# Side-chain swaps in a minibinder against a VapC ribonuclease

The target is a bacterial PIN domain ribonuclease of the VapC toxin family. Its site combines an extended N-terminal segment with a helical surface of hydrophobic residues bordered by positive charges.

Target sequence: MRITMPKKSDLFVDTSGWACYLMKDEDETHSLVAAFVQSMLKKRRHLVTTNYVIAELVALLSSRYHLSRNRVIAGINEIRRDARIEIVHIDQTLDEEAWTLLEKRHDKEWSLVDTSSFVVMECFKITQAVTTDHHFSQAGLEQIPESIRKFR

Starting binder, 68 residues: MEDLALDFYIYLLIHGPDEEVEFDVDLLRRYNDHPREALAEIIRQGDEVAARYFRAFVEEMERRRRAQ

Here is the predicted structure of the unmutated complex.
Amino acid sequence: MRITMPKKSDLFVDTSGWACYLMKDEDETHSLVAAFVQSMLKKRRHLVTTNYVIAELVALLSSRYHLSRNRVIAGINEIRRDARIEIVHIDQTLDEEAWTLLEKRHDKEWSLVDTSSFVVMECFKITQAVTTDHHFSQAGLEQIPESIRKFR
Amino acid sequence: MEDLALDFYIYLLIHGPDEEVEFDVDLLRRYNDHPREALAEIIRQGDEVAARYFRAFVEEMERRRRAQ
Repeated sequence: MRITMPKKSDLFVDTSGWACYLMKDEDETHSLVAAFVQSMLKKRRHLVTTNYVIAELVALLSSRYHLSRNRVIAGINEIRRDARIEIVHIDQTLDEEAWTLLEKRHDKEWSLVDTSSFVVMECFKITQAVTTDHHFSQAGLEQIPESIRKFR
Repeated sequence: MEDLALDFYIYLLIHGPDEEVEFDVDLLRRYNDHPREALAEIIRQGDEVAARYFRAFVEEMERRRRAQ
């Protein structure tokens, strides 16, 4: 069996990808995602995310992981201050496109954060996302920990 | 035992090759415990792109082993 690896492109990181990186859970999938993000930053790969993802991450760290306000801010600042990480700010045009996709696909469990991520990935020609969220695969995008698991 | 083919796949994901890389999974599984022999066979088959990236991967593996 021969496998083809495409030429490198930017990688998208969603809320679950950042949570795995910041929280360092002991679950095998989360540990793999965390190690992958750390390796990408060490190799100075360009990572892309959105301000909608950041907003969702703030809420997740507070509500699910019960981090203090100061720890949430510190974690987000690590992302915001890293020159290797591009945070795309969703403008009115991108927001309207994401909303249209959300309305069109009400047969899916996609959130506005999901659809805004998909719109940004399309604009940037990014097909790979670091995420544990199967919604990315449903959108025809490569889900990094899933790709590694399927390789086995 | 390590999975040579999987480790090379992950290496390519992390490093992000500058060009498309095609490689033979069955070859790597056949030589699973013998990465240098796998490299020699890739070179013998004339797969110059795969050989270049696989060589870099093997050197990284050996570097990490020495550091442990």

All structures and binding effects here are predicted by computation, not measured in a laboratory. Each candidate swaps one binder residue in the incumbent, the best design so far.

## Aspartate in place of Ile14

Problem. Ile14, in the binder's first helix, touches target Phe36, Ser39, Met40 and Lys43, with a backbone hydrogen bond to Arg45. Judge the aspartate candidate: does predicted binding drop?

Solution. Yes, it drops. Aspartate hydrogen-bonds to target Ser39 but loses Phe36 and Arg45, and is probably too short to cover this patch.

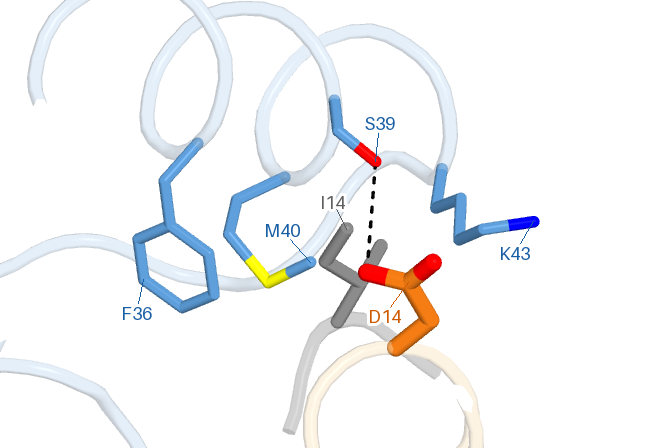
Aspartate (orange) in place of Ile14 (gray), with target Phe36, Ser39, Met40 and Lys43 in blue. These views use one predicted model apiece and draw its polar contacts as dashes; the text follows the consensus of the predictions, so the two can differ.

## Glutamate in place of Ile14

Problem. Say whether glutamate in place of Ile14, facing the same patch, hurts or helps predicted binding.

Solution. Neither, so the incumbent stays. Glutamate loses target Phe36 and Ser39 but keeps Met40, Lys43 and Arg45. Its greater reach may explain why it fares better than aspartate.

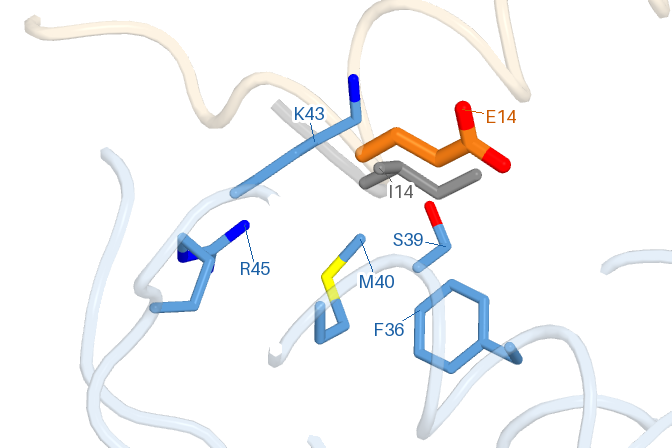
Glutamate in place of Ile14, with target Met40, Lys43 and Arg45.

## Methionine in place of Leu13

Problem. Leu13, in the first helix, nestles against target Met5, Phe36 and Ile148. Would you expect methionine to make a better or a worse binder?

Solution. A far worse one, by prediction. No reliable bound arrangement emerges, so contacts cannot explain it; leucine's branched shape may matter.

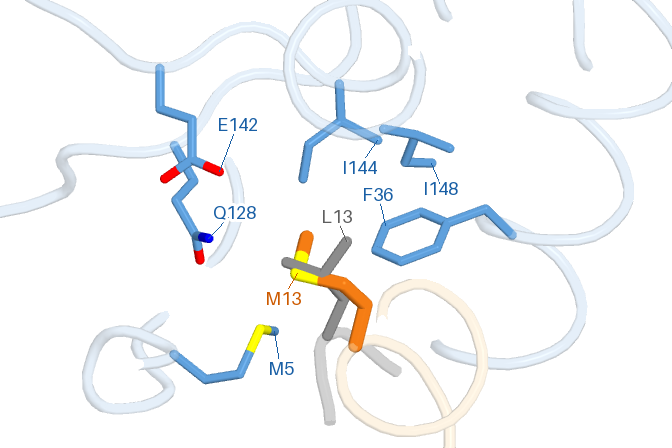
Methionine in place of Leu13, with target Met5, Phe36 and Ile148.

## Tyrosine in place of Glu22

Problem. Glu22, on the binder's strand, lies against target Arg2 in a salt bridge. Is the tyrosine candidate predicted to bind more tightly than the incumbent?

Solution. No, far less tightly, and the binder cannot be placed with confidence. Losing the charge pair is a plausible cause.

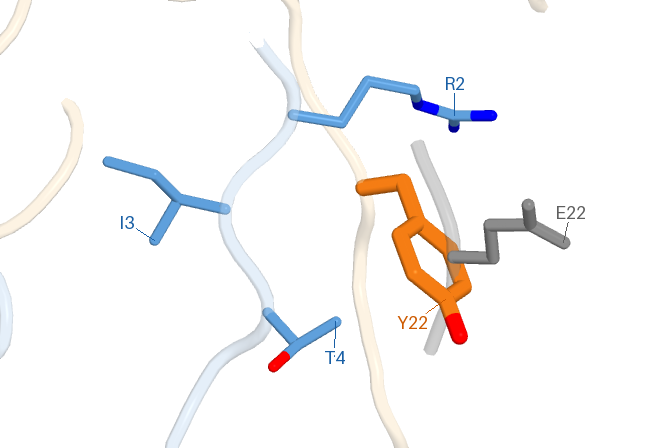
Tyrosine in place of Glu22, with target Arg2, Ile3 and Thr4.

## Asparagine in place of His15

Problem. His15, at the first helix's end, rests on target Lys43. Judge the asparagine candidate: does predicted binding drop?

Solution. No, it climbs, and this becomes the incumbent. Asparagine only grazes target Lys8, Lys43 and Arg45, which leaves the gain unexplained. A smaller polar group may suit this charged rim.

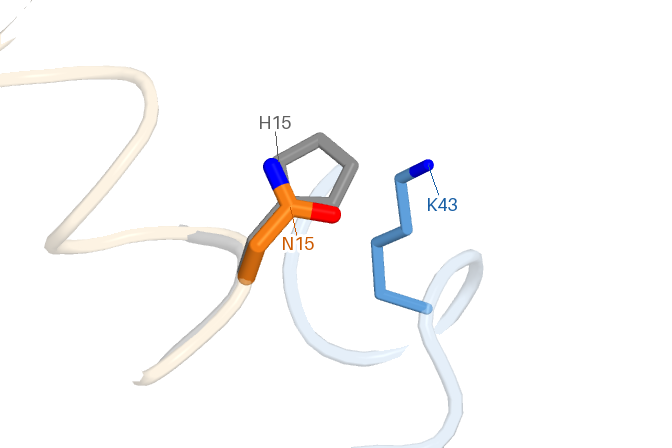
Asparagine in place of His15, with target Lys43.

## Glutamate in place of Asp18

Problem. Asp18, in a binder loop, forms a salt bridge with target Lys8. Say whether glutamate hurts or helps predicted binding.

Solution. It helps, and the swap is carried forward. Glutamate keeps the bridge and also packs against that lysine, probably thanks to its extra methylene group.

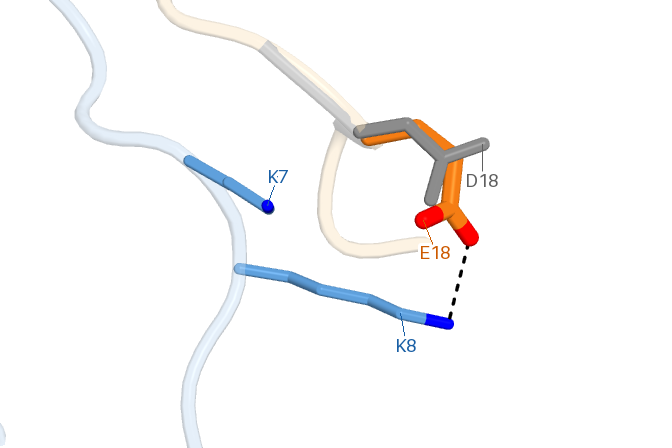
Glutamate in place of Asp18, with target Lys7 and Lys8.

## Proline in place of Arg29

Problem. Arg29, in the second helix, just brushes target Phe151 and Arg152. Could you assess whether proline makes a better or a worse binder?

Solution. A far worse binder is predicted, with no dependable complex. Proline lacks the backbone hydrogen that helices use for bonding, so it may distort this one.

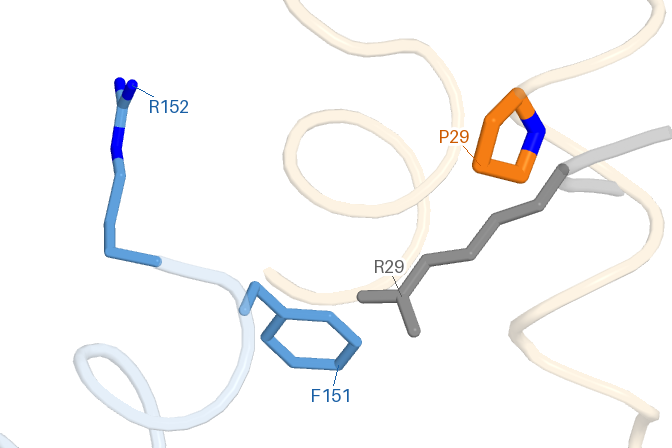
Proline in place of Arg29, with target Phe151 and Arg152.

## Tryptophan in place of Glu22

Problem. Glu22 still pairs with target Arg2. Does tryptophan give tighter modelled binding than the incumbent has?

Solution. No, much weaker. Tryptophan leans on target Thr4 and leaves Arg2, suggesting that ring packing cannot replace the salt bridge.

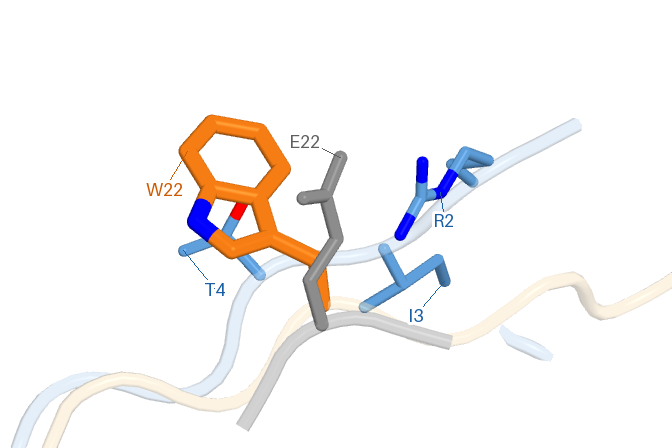
Tryptophan in place of Glu22, with target Arg2 and Thr4.

## Leucine in place of Tyr9

Problem. Tyr9, in the first helix, contacts target Met5, Ser147, Ile148 and Phe151, and hydrogen-bonds to Glu142 and Ser147. Judge the leucine candidate: does predicted binding drop?

Solution. Yes, it drops. Leucine retains only target Met5 and Phe151, while binder Phe23 loses Phe151. Tyrosine's reach and hydroxyl probably both contribute.

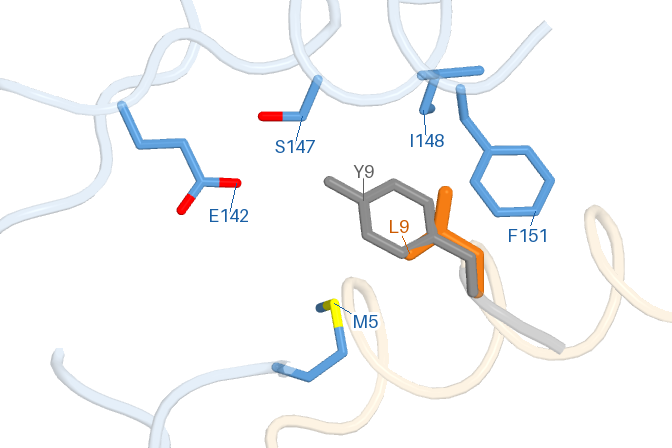
Leucine in place of Tyr9, with target Met5, Glu142, Ser147 and Phe151.

## Valine in place of Leu13

Problem. Leu13 sits among target Met5, Phe36 and Ile148. Say whether valine hurts or helps predicted binding.

Solution. It hurts. Valine trades target Ile148 for Ile144, and binder Ile10 also loses Ile148. Together with the methionine result, this suggests a preference for leucine's particular shape.

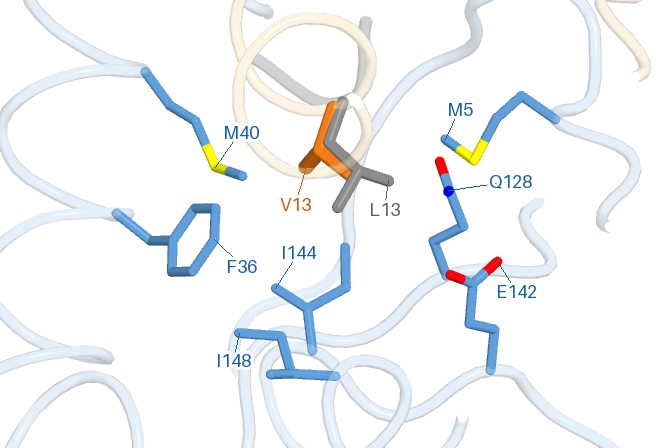
Valine in place of Leu13, with target Met5, Phe36, Ile144 and Ile148.

## Alanine in place of Ile14

Problem. In the incumbent, Ile14 covers target Phe36 and Ser39. Would alanine make a better or a worse binder?

Solution. A worse one, as modelled. Only the backbone hydrogen bond to target Arg45 remains. Like aspartate, alanine seems too short.

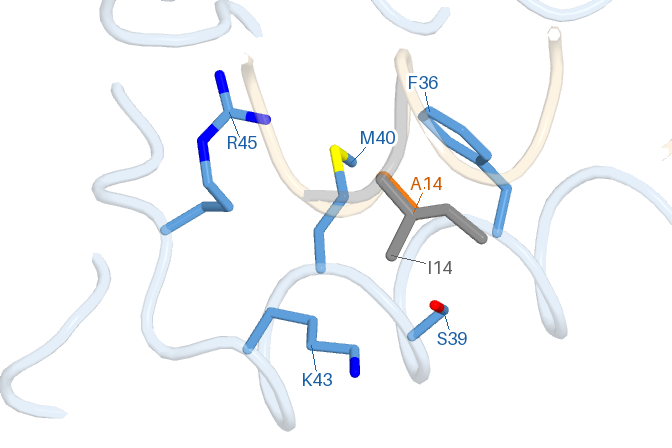
Alanine in place of Ile14, with target Phe36, Ser39 and Arg45.

## Glutamate in place of Leu6

Problem. Leu6, early in the first helix, touches target Phe151. Is the glutamate candidate predicted to bind more tightly than the incumbent?

Solution. Yes, more tightly, and it becomes the incumbent. Glutamate touches target Ile148 as well as Phe151. Binder Leu13 gains target Ile144 and binder Pro17 gains target Met5, though binder Phe23 loses Phe151. Glutamate's carbons may supply packing while its charge suits the basic surroundings.

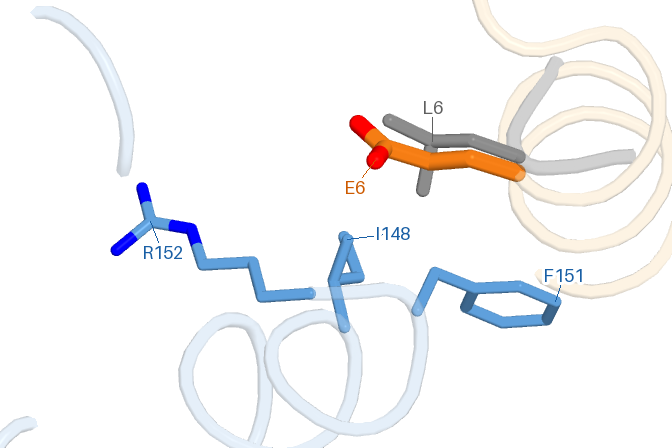
Glutamate in place of Leu6, with target Ile148, Phe151 and Arg152.

## Alanine in place of Leu12

Problem. Leu12, in the first helix, meets target Met5. Judge the alanine candidate: does predicted binding drop?

Solution. Yes, steeply. Alanine still meets Met5, while binder Asn15 loses target Lys43 and binder Phe23 regains target Phe151. These shifts hardly explain so large a fall; leucine may support the binder's own fold.

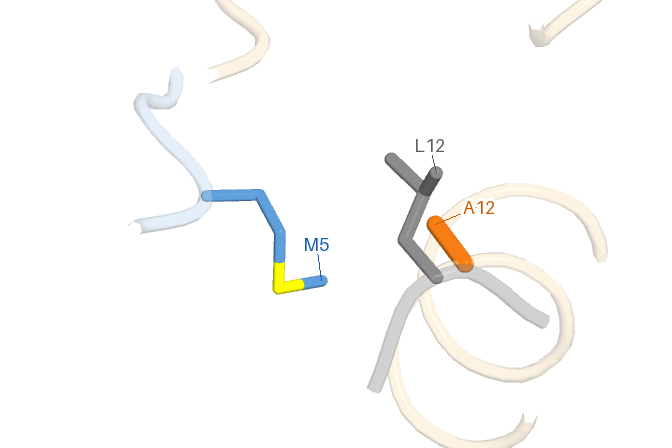
Alanine in place of Leu12, with target Met5.

## Tyrosine in place of Glu22, on the current incumbent

Problem. Glu22 retains its bridge to target Arg2 in a binder now carrying Glu6, Asn15 and Glu18. Say whether tyrosine hurts or helps predicted binding here.

Solution. It hurts badly, again leaving the binder's placement uncertain. Gains elsewhere apparently cannot offset removing this glutamate.

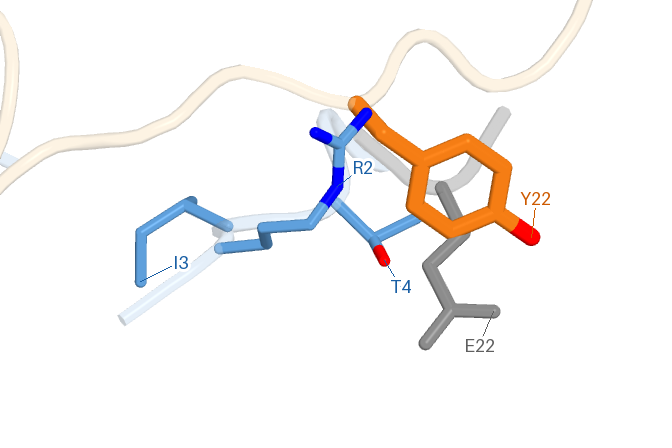
Tyrosine in place of Glu22, with target Arg2, Ile3 and Thr4.

## Methionine in place of Ile10

Problem. Ile10, in the first helix, spans target Phe36 and Ile148. Could you assess whether methionine makes a better or a worse binder?

Solution. The prediction is a worse binder. Methionine keeps both contacts, while target Phe151 gains binder Arg29 and loses binder Ala5. The contacts offer no clear cause, though ordering a more flexible side chain may be costly.

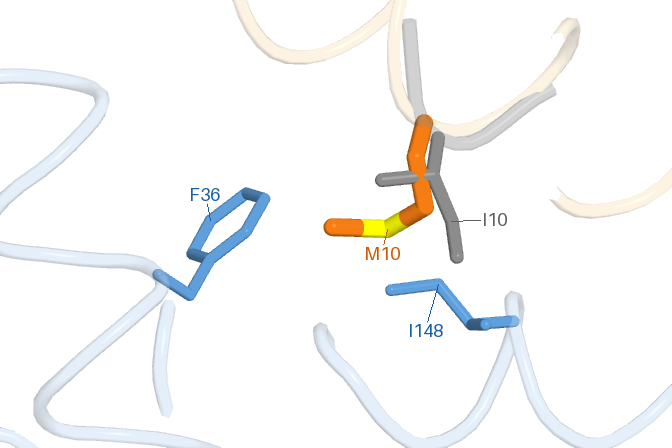
Methionine in place of Ile10, with target Phe36 and Ile148.

## Proline in place of Glu20

Problem. Glu20, just before the binder's strand, rests against target Thr4. Does proline give tighter computed binding than the incumbent has?

Solution. No, far weaker, with no trustworthy bound structure. Proline may constrain the backbone so that the adjoining strand pairs poorly with the target.

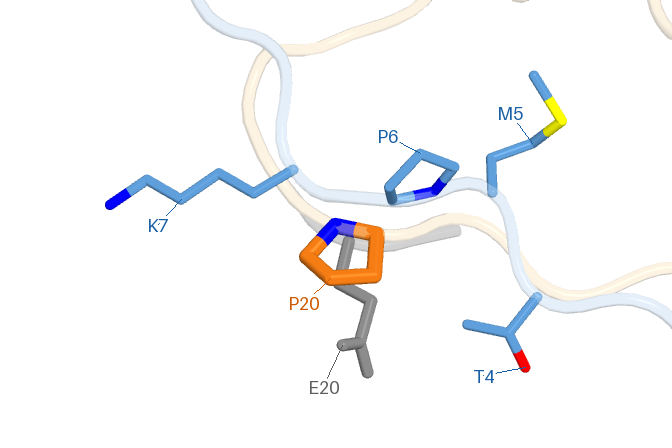
Proline in place of Glu20, with target Thr4, Met5 and Pro6.

## Phenylalanine in place of Glu22

Problem. Glu22 offers target Arg2 both packing and an opposite charge. Judge the phenylalanine candidate: does predicted binding drop?

Solution. Yes, sharply, and no convincing complex appears. Like the other aromatics, phenylalanine cannot form the salt bridge, though bulk may also be to blame.

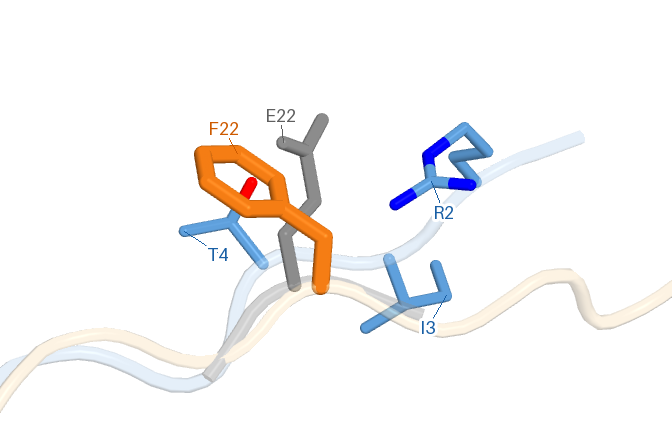
Phenylalanine in place of Glu22, with target Arg2, Ile3 and Thr4.

## The final design and what the target wants

The best design carries glutamate in place of Leu6, asparagine in place of His15 and glutamate in place of Asp18. It is predicted to bind far better than the start, with a confidently modelled interface.

Final sequence: MEDLAEDFYIYLLINGPEEEVEFDVDLLRRYNDHPREALAEIIRQGDEVAARYFRAFVEEMERRRRAQ

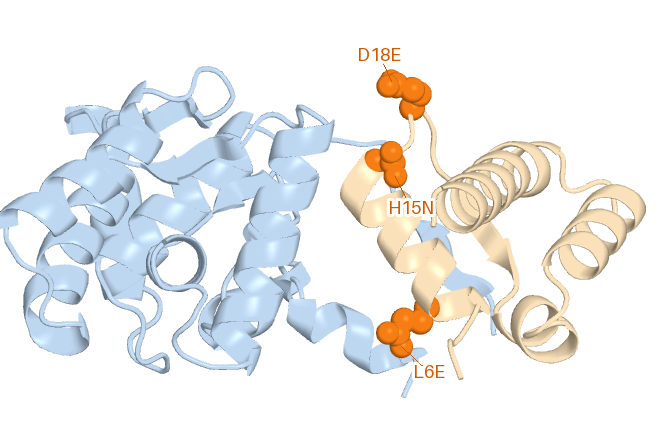
The final complex, with the target pale blue, the binder pale orange and the swapped side chains as orange spheres.

The predictions favor a binder whose first helix covers target Met5, Phe36, Ile148 and Phe151 with closely fitting side chains: Tyr9 with its ring and hydroxyl, and branched Ile10, Leu12 and Leu13. Binder position 14 appears to need reach, supplied by isoleucine or glutamate.

They also favor backbone pairing of binder Val21, Phe23 and Val25 with target Met5, Ile3 and Met1, flanked by salt bridges from binder Glu22 and Asp47 to target Arg2 and from binder Glu18 to target Lys8. At the rim, they prefer the binder's polar Glu6 and Asn15. They disfavor aromatics at binder position 22, proline at 20 or 29, methionine at 10 or 13, and smaller side chains at 9, 12, 13 or 14.